The target is a polymerase nucleotidyl transferase domain-containing protein, or possibly one domain of it.

Target sequence: MAKRKVKAAVEFLERCLREGGVTPSKIILFGSQAKGKATKESDIDVVIISEDFRNKDILERAAMTKDAEIRTLKKFMIPLDIITLTPEENNTSLIAAYAKMPGPSLSNKPSD

Starting nanobody (each chain is numbered sequentially): EVQLVESGGGLVQAGGSLRLSCVASGITIRNGRLAWYRQPPGNERDWVATITDRGTTYADSVKGRFTVSRDNAKNTLYLQMNSLEPEDTATYYCWDINNSIWGQGTLVTVSS

The predicted pose of the binder on its target:
């Protein structure tokens, strides 16, 4: 998988999120794409961190990100695996679990 | 079922103003996540503005000239367009982000 295509897909995802009223404070790429071990069938694994997810359950968060996910899939033909967190959730148990994953990407990668 | 119906499009001279309406049924505008998009002839749809419970945001190209508002009593979203330019010529669509529902569109033509 070309790194430029993945970067473009994540940038497009962020644009679609903002157009849909979700303002990410951070988007973190992880998994095989983050470690440069992606195959042609690899998903793009991302964590979207936003204050807009406060007081939203899993189904609401899925609805809030669905349009951006579908538009990105249609444009780049790369499946996305999306995890949604508030900044508070990111600072707690998920950070500890995530830090133990092989080769996780650093935060702030698609900060624009 | 959810429906969005746009109206108010037409032919207007450059420098003029126009107000578009988007009447919603099957959802309530009060706390909806809604956007305006436009599709210039022969081009892709462009984001114009979004309204959520956190406020409104605008594309740079329309900021200061276009204003989104809603009338909860009429369950209607408005787009007030001032200082229109020929580049604003497009079909304008109302979009319900959470339900992925588009309106049918209303054509705005700005003549020089």
């Amino acid at each position: 998988m070309a790194k430029r295509k993945v970067k473009a897909a994540v940038e497009f995802l962020e644009r679609c999120l903002r157009e849909g009223g979700v303002t990410p404070s951070k988007i973190i790429l992880f998994g095989s794409q983050a470690k440069g071990k992606a195959t042609k069938e690899s998903d793009i694994d991302v964590v979207i961190i936003s204050e807009d997810f406060r007081n939203k359950d899993i189904l609401e968060r899925a609805a809030m990100t669905k349009d951006a996910e579908i538009r990105t899939l249609k444009k780049f033909m790369i499946p996305l695996d999306i995890i949604t967190l508030t900044p508070e959730e990111n600072n707690t148990s998920l950070i500890a679990a995530y830090a133990k994953m092989p080769g996780p990407s650093l935060s702030n990668k698609p900060s624009d | 079922e959810v429906q969005l119906v746009e109206s108010g499009g037409g032919l207007v001279q450059a420098g003029g103003s126009l107000r578009l309406s988007c009447v919603a049924s099957g959802i309530t505008i009060r706390n909806g996540r809604l956007a305006w998009y436009r599709q210039p002839p022969g081009n892709e749809r462009d984001w114009v503005a979004t309204i959520t419970d956190r406020g409104t945001t605008y594309a740079d190209s329309v900021k200061g000239r276009f204003t989104v508002s809603r009338d909860n009593a009429k369950n209607t979203l408005y787009l007030q367009m001032n200082s229109l330019e020929p580049e604003d010529t497009a079909t304008y669509y109302c979009w319900d982000i959470n339900n992925s529902i588009w309106g049918q569109g209303t054509l705005v033509t700005v003549s020089s």

Nothing here is measured: every structure and every outcome is a computed prediction.

Is the T50K variant of the binder predicted to grip the target more tightly than the starting design? No, predicted binding is weaker. The binder's Thr50, in CDR2, rests against the target's Glu19 and hydrogen-bonds to its backbone. With lysine there, the complex cannot be placed reliably. A positive charge might seem a good match for glutamate, but the long side chain probably lacks room. The starting sequence remains the working design.

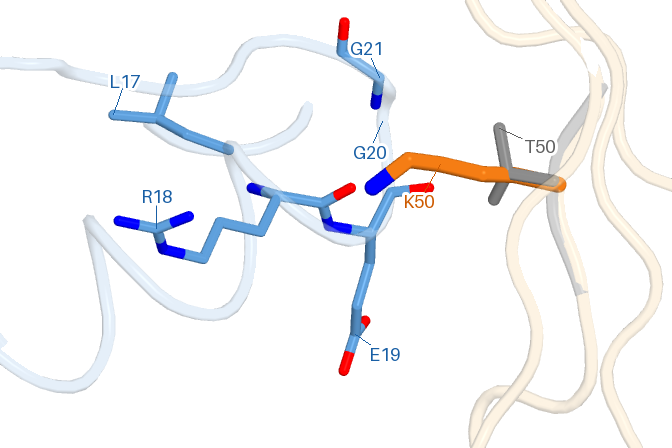
T50K laid onto the earlier design's pose near target Glu19 and Gly20, with the old side chain gray, the new one orange and target residues blue. Here and below, any dashes link polar atoms that lie close in one sampled model; a bond that most other predictions lack is treated as absent in the text.

Does predicted binding rise after N98D? Yes, it rises, and the swap joins the working design. The binder's Asn98, in CDR3, only grazes the target's Ala63, Met64 and Lys66, and Asp98 grazes just Ala63. The side chain keeps its size and acquires a negative charge, but no new bond appears, so the contacts leave this gain unexplained.

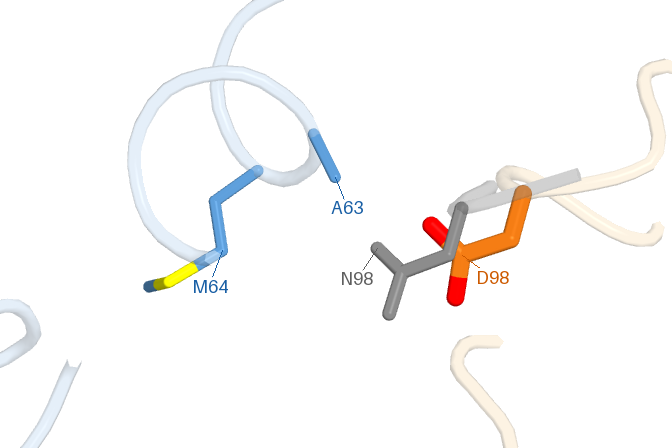
N98D beside target Ala63 and Met64.

Say we engineer G55K into the binder: is the prediction a gain, a loss or no real change? A gain, and the swap is kept. Gly55, in CDR2, has no lasting contact with the target. Lys55 lies against the target's Gly21, hydrogen-bonds to its Thr23 and forms a salt bridge with its Asp52.

The neighbors adjust too. The binder's Thr52 settles against target Gly21, while the binder's Arg54 trades its packing and salt bridge with target Asp52 for hydrogen bonds to the backbone of the target's Asp52 and Arg54. Lysine seems to take over the acidic partner and free the arginine for other work.

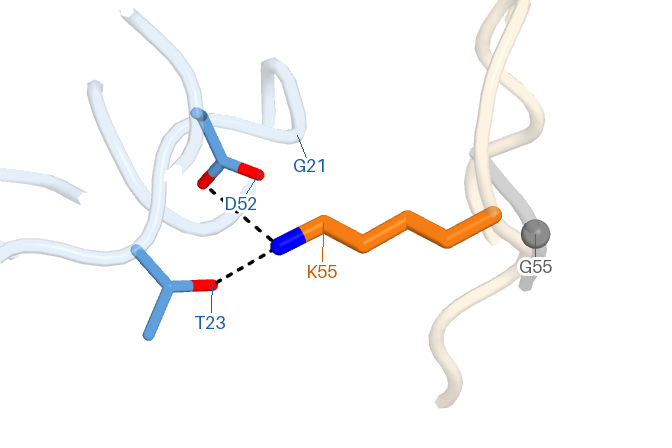
G55K with target Gly21, Thr23 and Asp52.

Does the R33K variant weaken or strengthen the modelled association with the target? It weakens it greatly, and the swap is dropped. The binder's Arg33, in CDR1, leans on the target's Met64 and hydrogen-bonds to the backbone of its Gly20, Ala63 and Met64. Lys33 only brushes Ala63 and Met64. Charge alone is evidently not enough: arginine's broad guanidinium group can donate hydrogen bonds across a span that lysine's compact amine probably cannot cover.

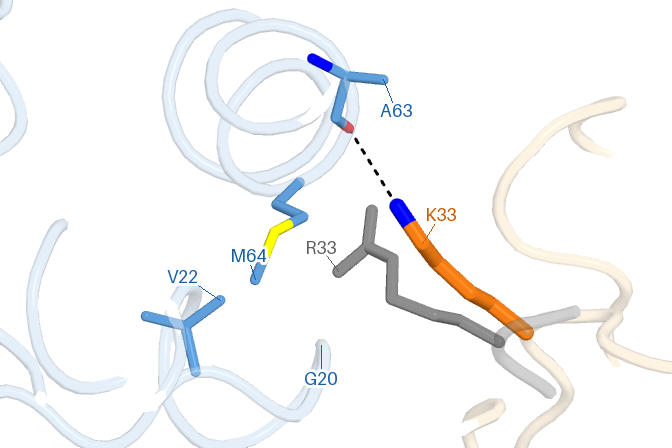
R33K among target Gly20, Ala63 and Met64.

Does T52N strengthen or weaken the predicted complex? It weakens it, so the working design keeps Thr52. This CDR2 threonine sits against the target's Gly21, and asparagine replaces that packing with a hydrogen bond to the Gly21 backbone. Polar groups must shed water to pair up, so the new bond may be worth less than the close fit it displaces.

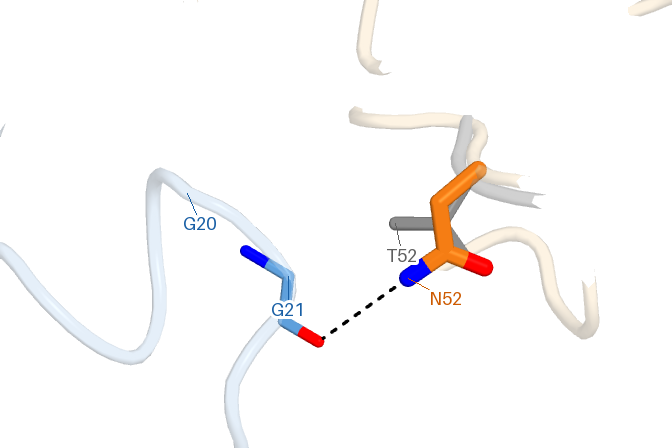
T52N next to target Gly20 and Gly21.

Is the K55N variant expected to bind more tightly than the working design? No, the model has it binding more weakly, and Lys55 stays. Asparagine keeps none of lysine's contacts with the target's Gly21, Thr23 and Asp52, presumably because it is short and uncharged. The binder's Arg54 returns to its salt bridge with target Asp52 and bonds to the backbone of target Gly21, but gives up its backbone bonds to the target's Asp52 and Arg54. The rearrangement apparently falls short of replacing the lysine.

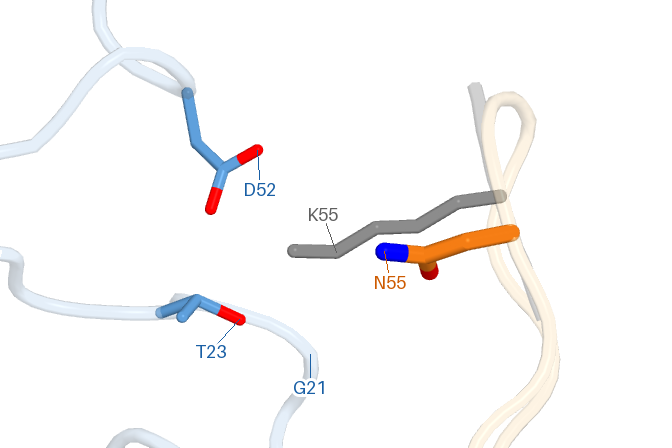
K55N with target Gly21, Thr23 and Asp52.

Does computed binding rise after R54E? No, it falls, and this step is set aside. The binder's Arg54, in CDR2, hydrogen-bonds to the backbone of the target's Asp52 and Arg54, though it also lies near the like charge of target Lys56. Glutamate removes that repulsion only to meet another, from target Asp52. It also cannot donate hydrogen bonds to backbone carbonyls, which probably adds to the cost.

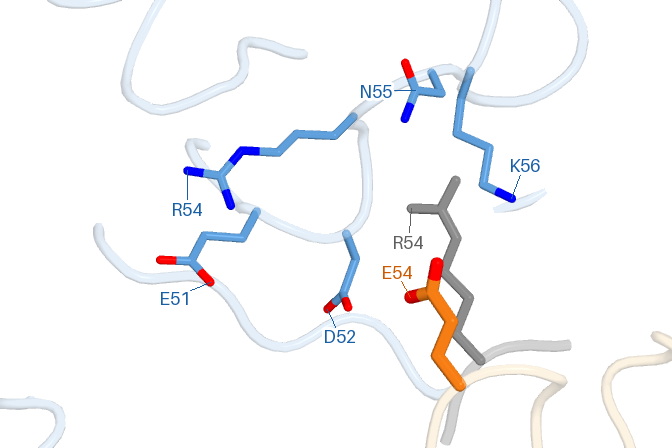
R54E near target Asp52, Arg54 and Lys56.

Suppose the binder carries T57D: should we expect a gain, a loss or no real change in binding? No real change is predicted, so Thr57 stays. This CDR2 threonine only skims the target's Arg18, whereas Asp57 presses against it and forms a salt bridge. The binder's Trp47 and the backbone of its Tyr58 also engage Arg18, and its Thr50 nestles against target Glu19, but Trp47 loses a hydrogen bond to the Glu19 backbone. That loss, along with the cost of pulling charges out of water, may cancel the additions.

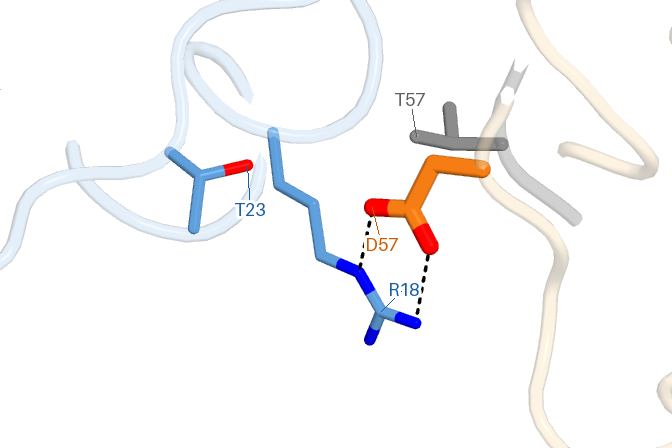
T57D with target Arg18 and Thr23.

Does the R33W variant weaken or strengthen the binder's predicted hold on the target? It weakens it severely and is discarded. Arg33 ties together the backbone of the target's Gly20, Ala63 and Met64, and with tryptophan no dependable binding arrangement emerges. The ring is large and flat, but it is uncharged and a much more limited hydrogen-bond donor, so it seems unable to do the same job.

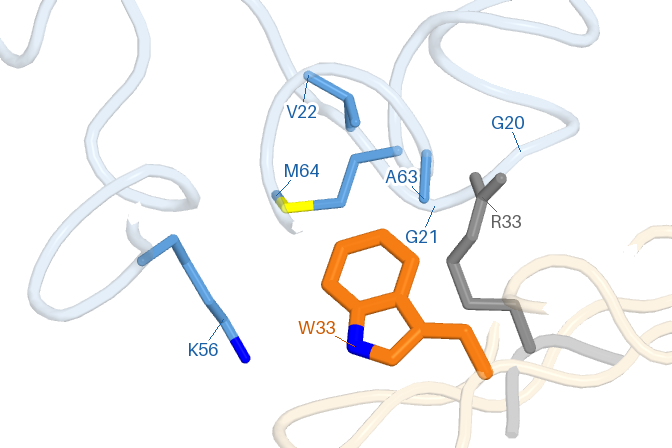
R33W near target Gly20, Ala63 and Met64.

Does T50Q strengthen or weaken the modelled complex? It weakens it greatly, and the working design is unchanged. The binder's Thr50 hydrogen-bonds to the backbone of target Glu19, while the glutamine variant has no trustworthy pose. Glutamine is neutral and can form hydrogen bonds, so the trouble it shares with lysine is more likely length than charge.

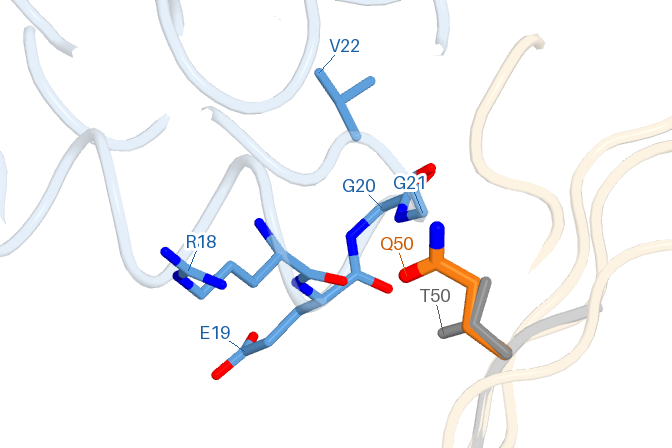
T50Q laid onto the earlier design's pose beside target Glu19, Gly20 and Gly21.

Does the model have the K55R variant binding more tightly than the working design? No, it is predicted to bind more weakly, and lysine is retained. Arg55 preserves the hydrogen bond to target Thr23 and the salt bridge with target Asp52, but no longer lies against target Gly21. The binder's Trp47 and Arg54 also lose their hydrogen bonds to the backbone of target Glu19 and Asp52, respectively. The charge matches, but the wider tip may unsettle the surrounding fit.

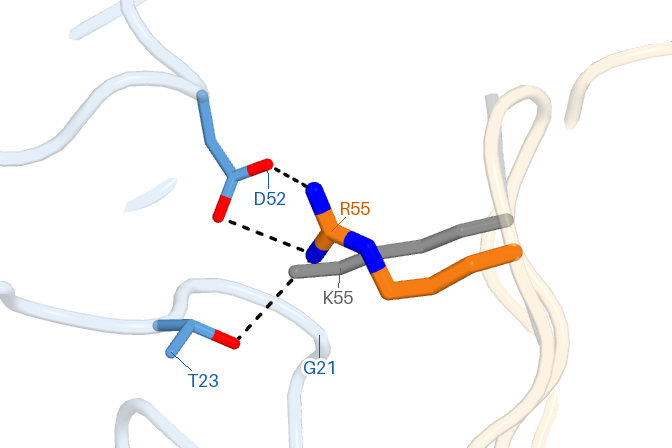
K55R with target Gly21, Thr23 and Asp52.

Does predicted binding rise after R33G? No, it falls steeply, and the swap is rejected. Glycine has no side chain to replace the bonds from Arg33 to the target's Gly20, Ala63 and Met64. The effect spreads into CDR2: the binder's Thr52 leaves target Gly21, and the binder's Arg54 loses its bonds to the target backbone and ends up near the target's own positively charged Arg54. This suggests that Arg33 also helps seat the neighboring loop.

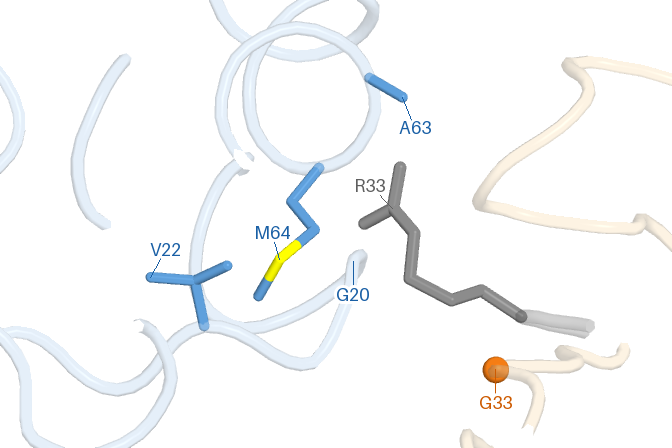
R33G among target Gly20, Ala63 and Met64.

Say we put D98W into the binder: does the model give a gain, a loss or no real change? A large loss, so Asp98 stays. Where aspartate hardly reaches the target's Ala63, tryptophan lies against both Ala63 and Glu60. However, the binder's Arg33 loses its hydrogen bonds to the backbone of target Ala63 and Met64, and the binder's Thr52 comes off target Gly21. The bulky ring seems to win its own contacts by displacing more valuable ones.

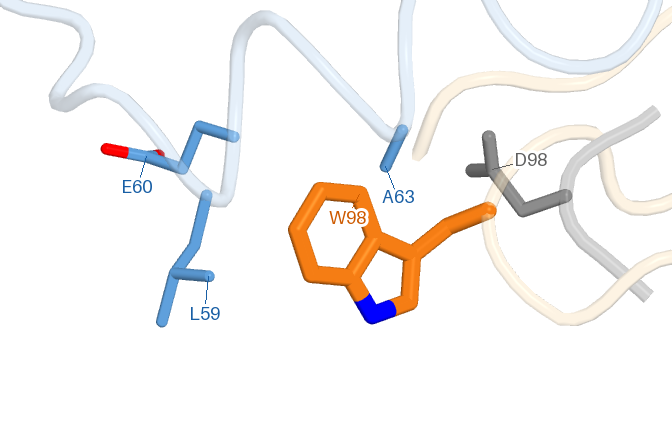
D98W beside target Leu59, Glu60 and Ala63.

Does the R33N variant weaken or strengthen the computed association? It weakens it greatly and is not carried forward. Asparagine can donate hydrogen bonds, yet it holds none of arginine's contacts with the target's Gly20, Ala63 and Met64, and the binder's Ile97 slips off target Asp67. The binder's Arg54 moves away from the like charge of target Lys56, with no sign of rescue. Taken together, the swaps at position 33 suggest a need for both arginine's reach and its guanidinium tip.

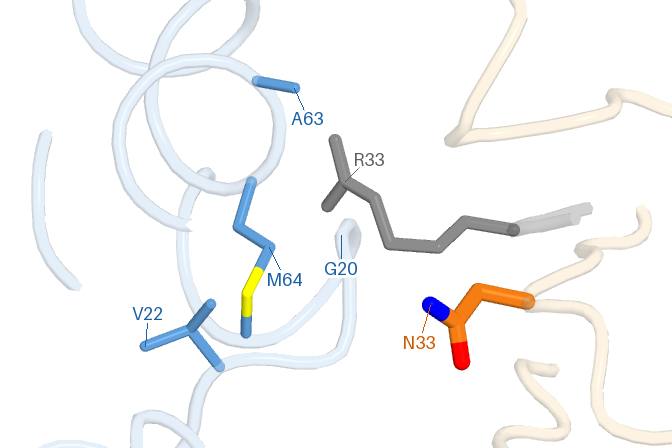
R33N among target Gly20, Ala63 and Met64.

Does K55V strengthen or weaken the complex in the prediction? It weakens it, and the working design keeps Lys55. Valine makes only glancing contact with target Gly21 and has no polar group for target Thr23 or Asp52. The binder's Thr52 loses its contact with Gly21, and the binder's Arg54 again exchanges its bonds to the target backbone for a salt bridge with Asp52. Of the residues tried at position 55, only lysine combines the packing with the polar bonds, which may explain its advantage.

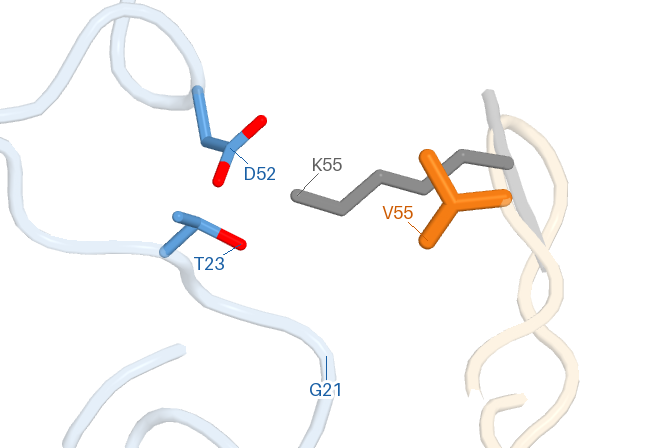
K55V with target Gly21, Thr23 and Asp52.

Is the R54D variant predicted to hold the target more tightly than the working design? No, predicted binding is far weaker, so the arginine remains. Aspartate loses the hydrogen bonds to the backbone of the target's Asp52 and Arg54 and finds no stable partner, although the binder's Lys55 gains a bond to the backbone of target Gly21. Both acidic swaps point to a need for a long, positive hydrogen-bond donor here. The contacts do not show why aspartate fares worse than glutamate.

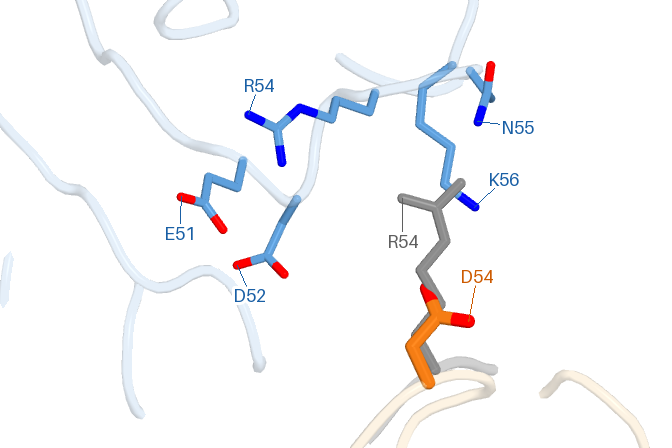
R54D near target Asp52, Arg54 and Lys56.

Does modelled binding rise after S100D? Yes, it rises, and the working design takes on the swap. Neither serine nor aspartate at this CDR3 position makes sustained contact with the target. The only new contact is elsewhere, where the binder's Thr50 comes to rest against target Gly20. An indirect effect on loop shape or overall charge is possible, but the contacts do not establish a cause.

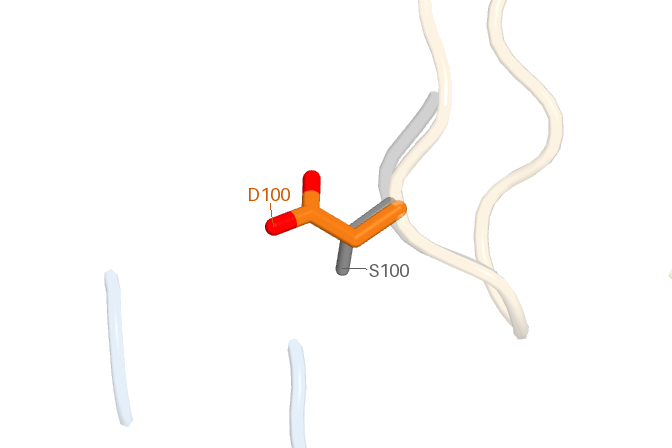
S100D, with no target residue close enough to be drawn.

Suppose we introduce T50I: is a gain, a loss or no real change in binding expected? A large loss is predicted, and the swap is dropped. The binder's Thr50 now touches target Gly20 as well as hydrogen-bonding to the backbone of target Glu19. With isoleucine, the model finds no convincing placement. Isoleucine branches as threonine does, but like lysine and glutamine it is larger and lacks the hydroxyl, so this spot probably needs a small polar side chain.

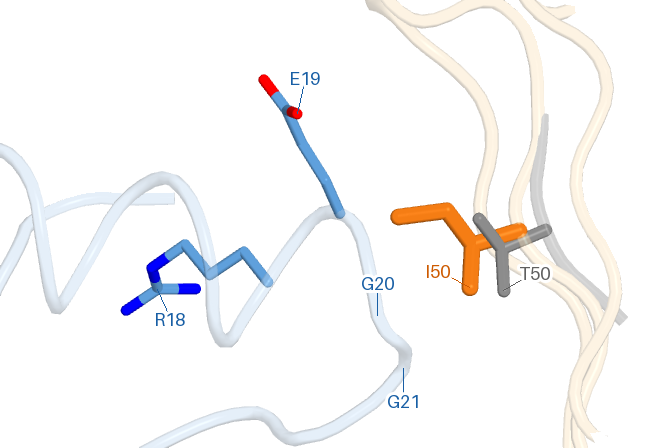
T50I laid onto the earlier design's pose beside target Glu19, Gly20 and Gly21.

Does the D53L variant weaken or strengthen the predicted association with the target? It weakens it, so Asp53 stays. This CDR2 aspartate forms a salt bridge with the target's Lys56, and leucine, similar in shape but nonpolar, makes no lasting contact. The binder's Thr50 and Thr52 also lose their packing against target Gly20 and Gly21, and the binder's Arg54 loses its bond to the backbone of target Arg54. The salt bridge appears to help hold the whole loop in place.

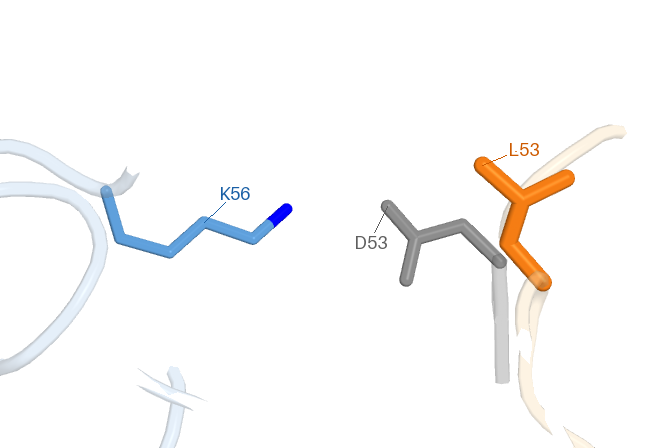
D53L beside target Lys56.

The best design overall carries N98D, G55K and S100D. It is predicted to bind far better than the starting nanobody, and its interface is modelled with confidence.

Final sequence: EVQLVESGGGLVQAGGSLRLSCVASGITIRNGRLAWYRQPPGNERDWVATITDRKTTYADSVKGRFTVSRDNAKNTLYLQMNSLEPEDTATYYCWDIDNDIWGQGTLVTVSS

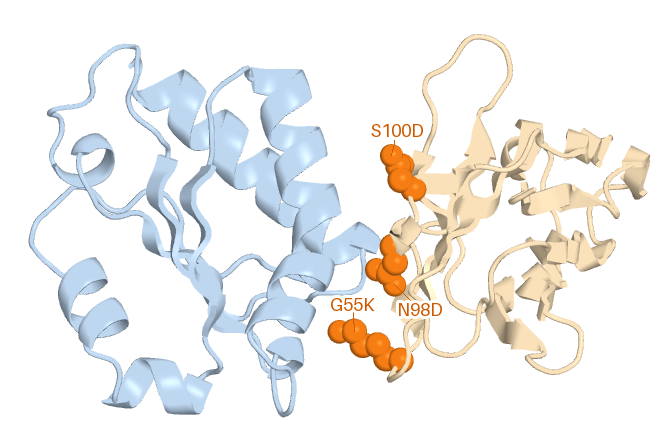
The whole final complex, with the target pale blue, the binder pale orange and the side chains that differ from the start as orange spheres.

Above all, the predictions favor a binder that fits closely around the target's Glu19, Gly20 and Gly21 and satisfies its exposed backbone. They call for arginine at binder position 33, where it bonds to the backbone of target Gly20, Ala63 and Met64 and, in the final design, forms a salt bridge with target Asp67. They also prefer small threonines at binder positions 50 and 52, against that same stretch from Glu19 to Gly21.

Between those loops and the target's charged patch, the favored CDR2 pattern is Asp53 for target Lys56, Arg54 for the backbone of target Asp52 and Arg54, and Lys55 for target Gly21, Thr23 and Asp52. In CDR3, aspartate is preferred at positions 98 and 100, for reasons the contacts do not reveal. Other binder residues contribute contacts but are untested by any swap: framework Tyr37 hydrogen-bonds to target Glu19 and Arg71, framework Trp47 engages target Glu19, and Trp95 and Ile97 lie against target Asp67, with Ile97 also reaching Gly20.

The predictions argue against replacing the binder's Arg33, enlarging position 50, putting an acid at 54, removing the charge at 53 or 55, or placing a bulky ring at 98. Even exchanging lysine and arginine is unfavorable at 33 and 55, and an added contact is no guarantee of better predicted binding when it comes at the expense of existing ones.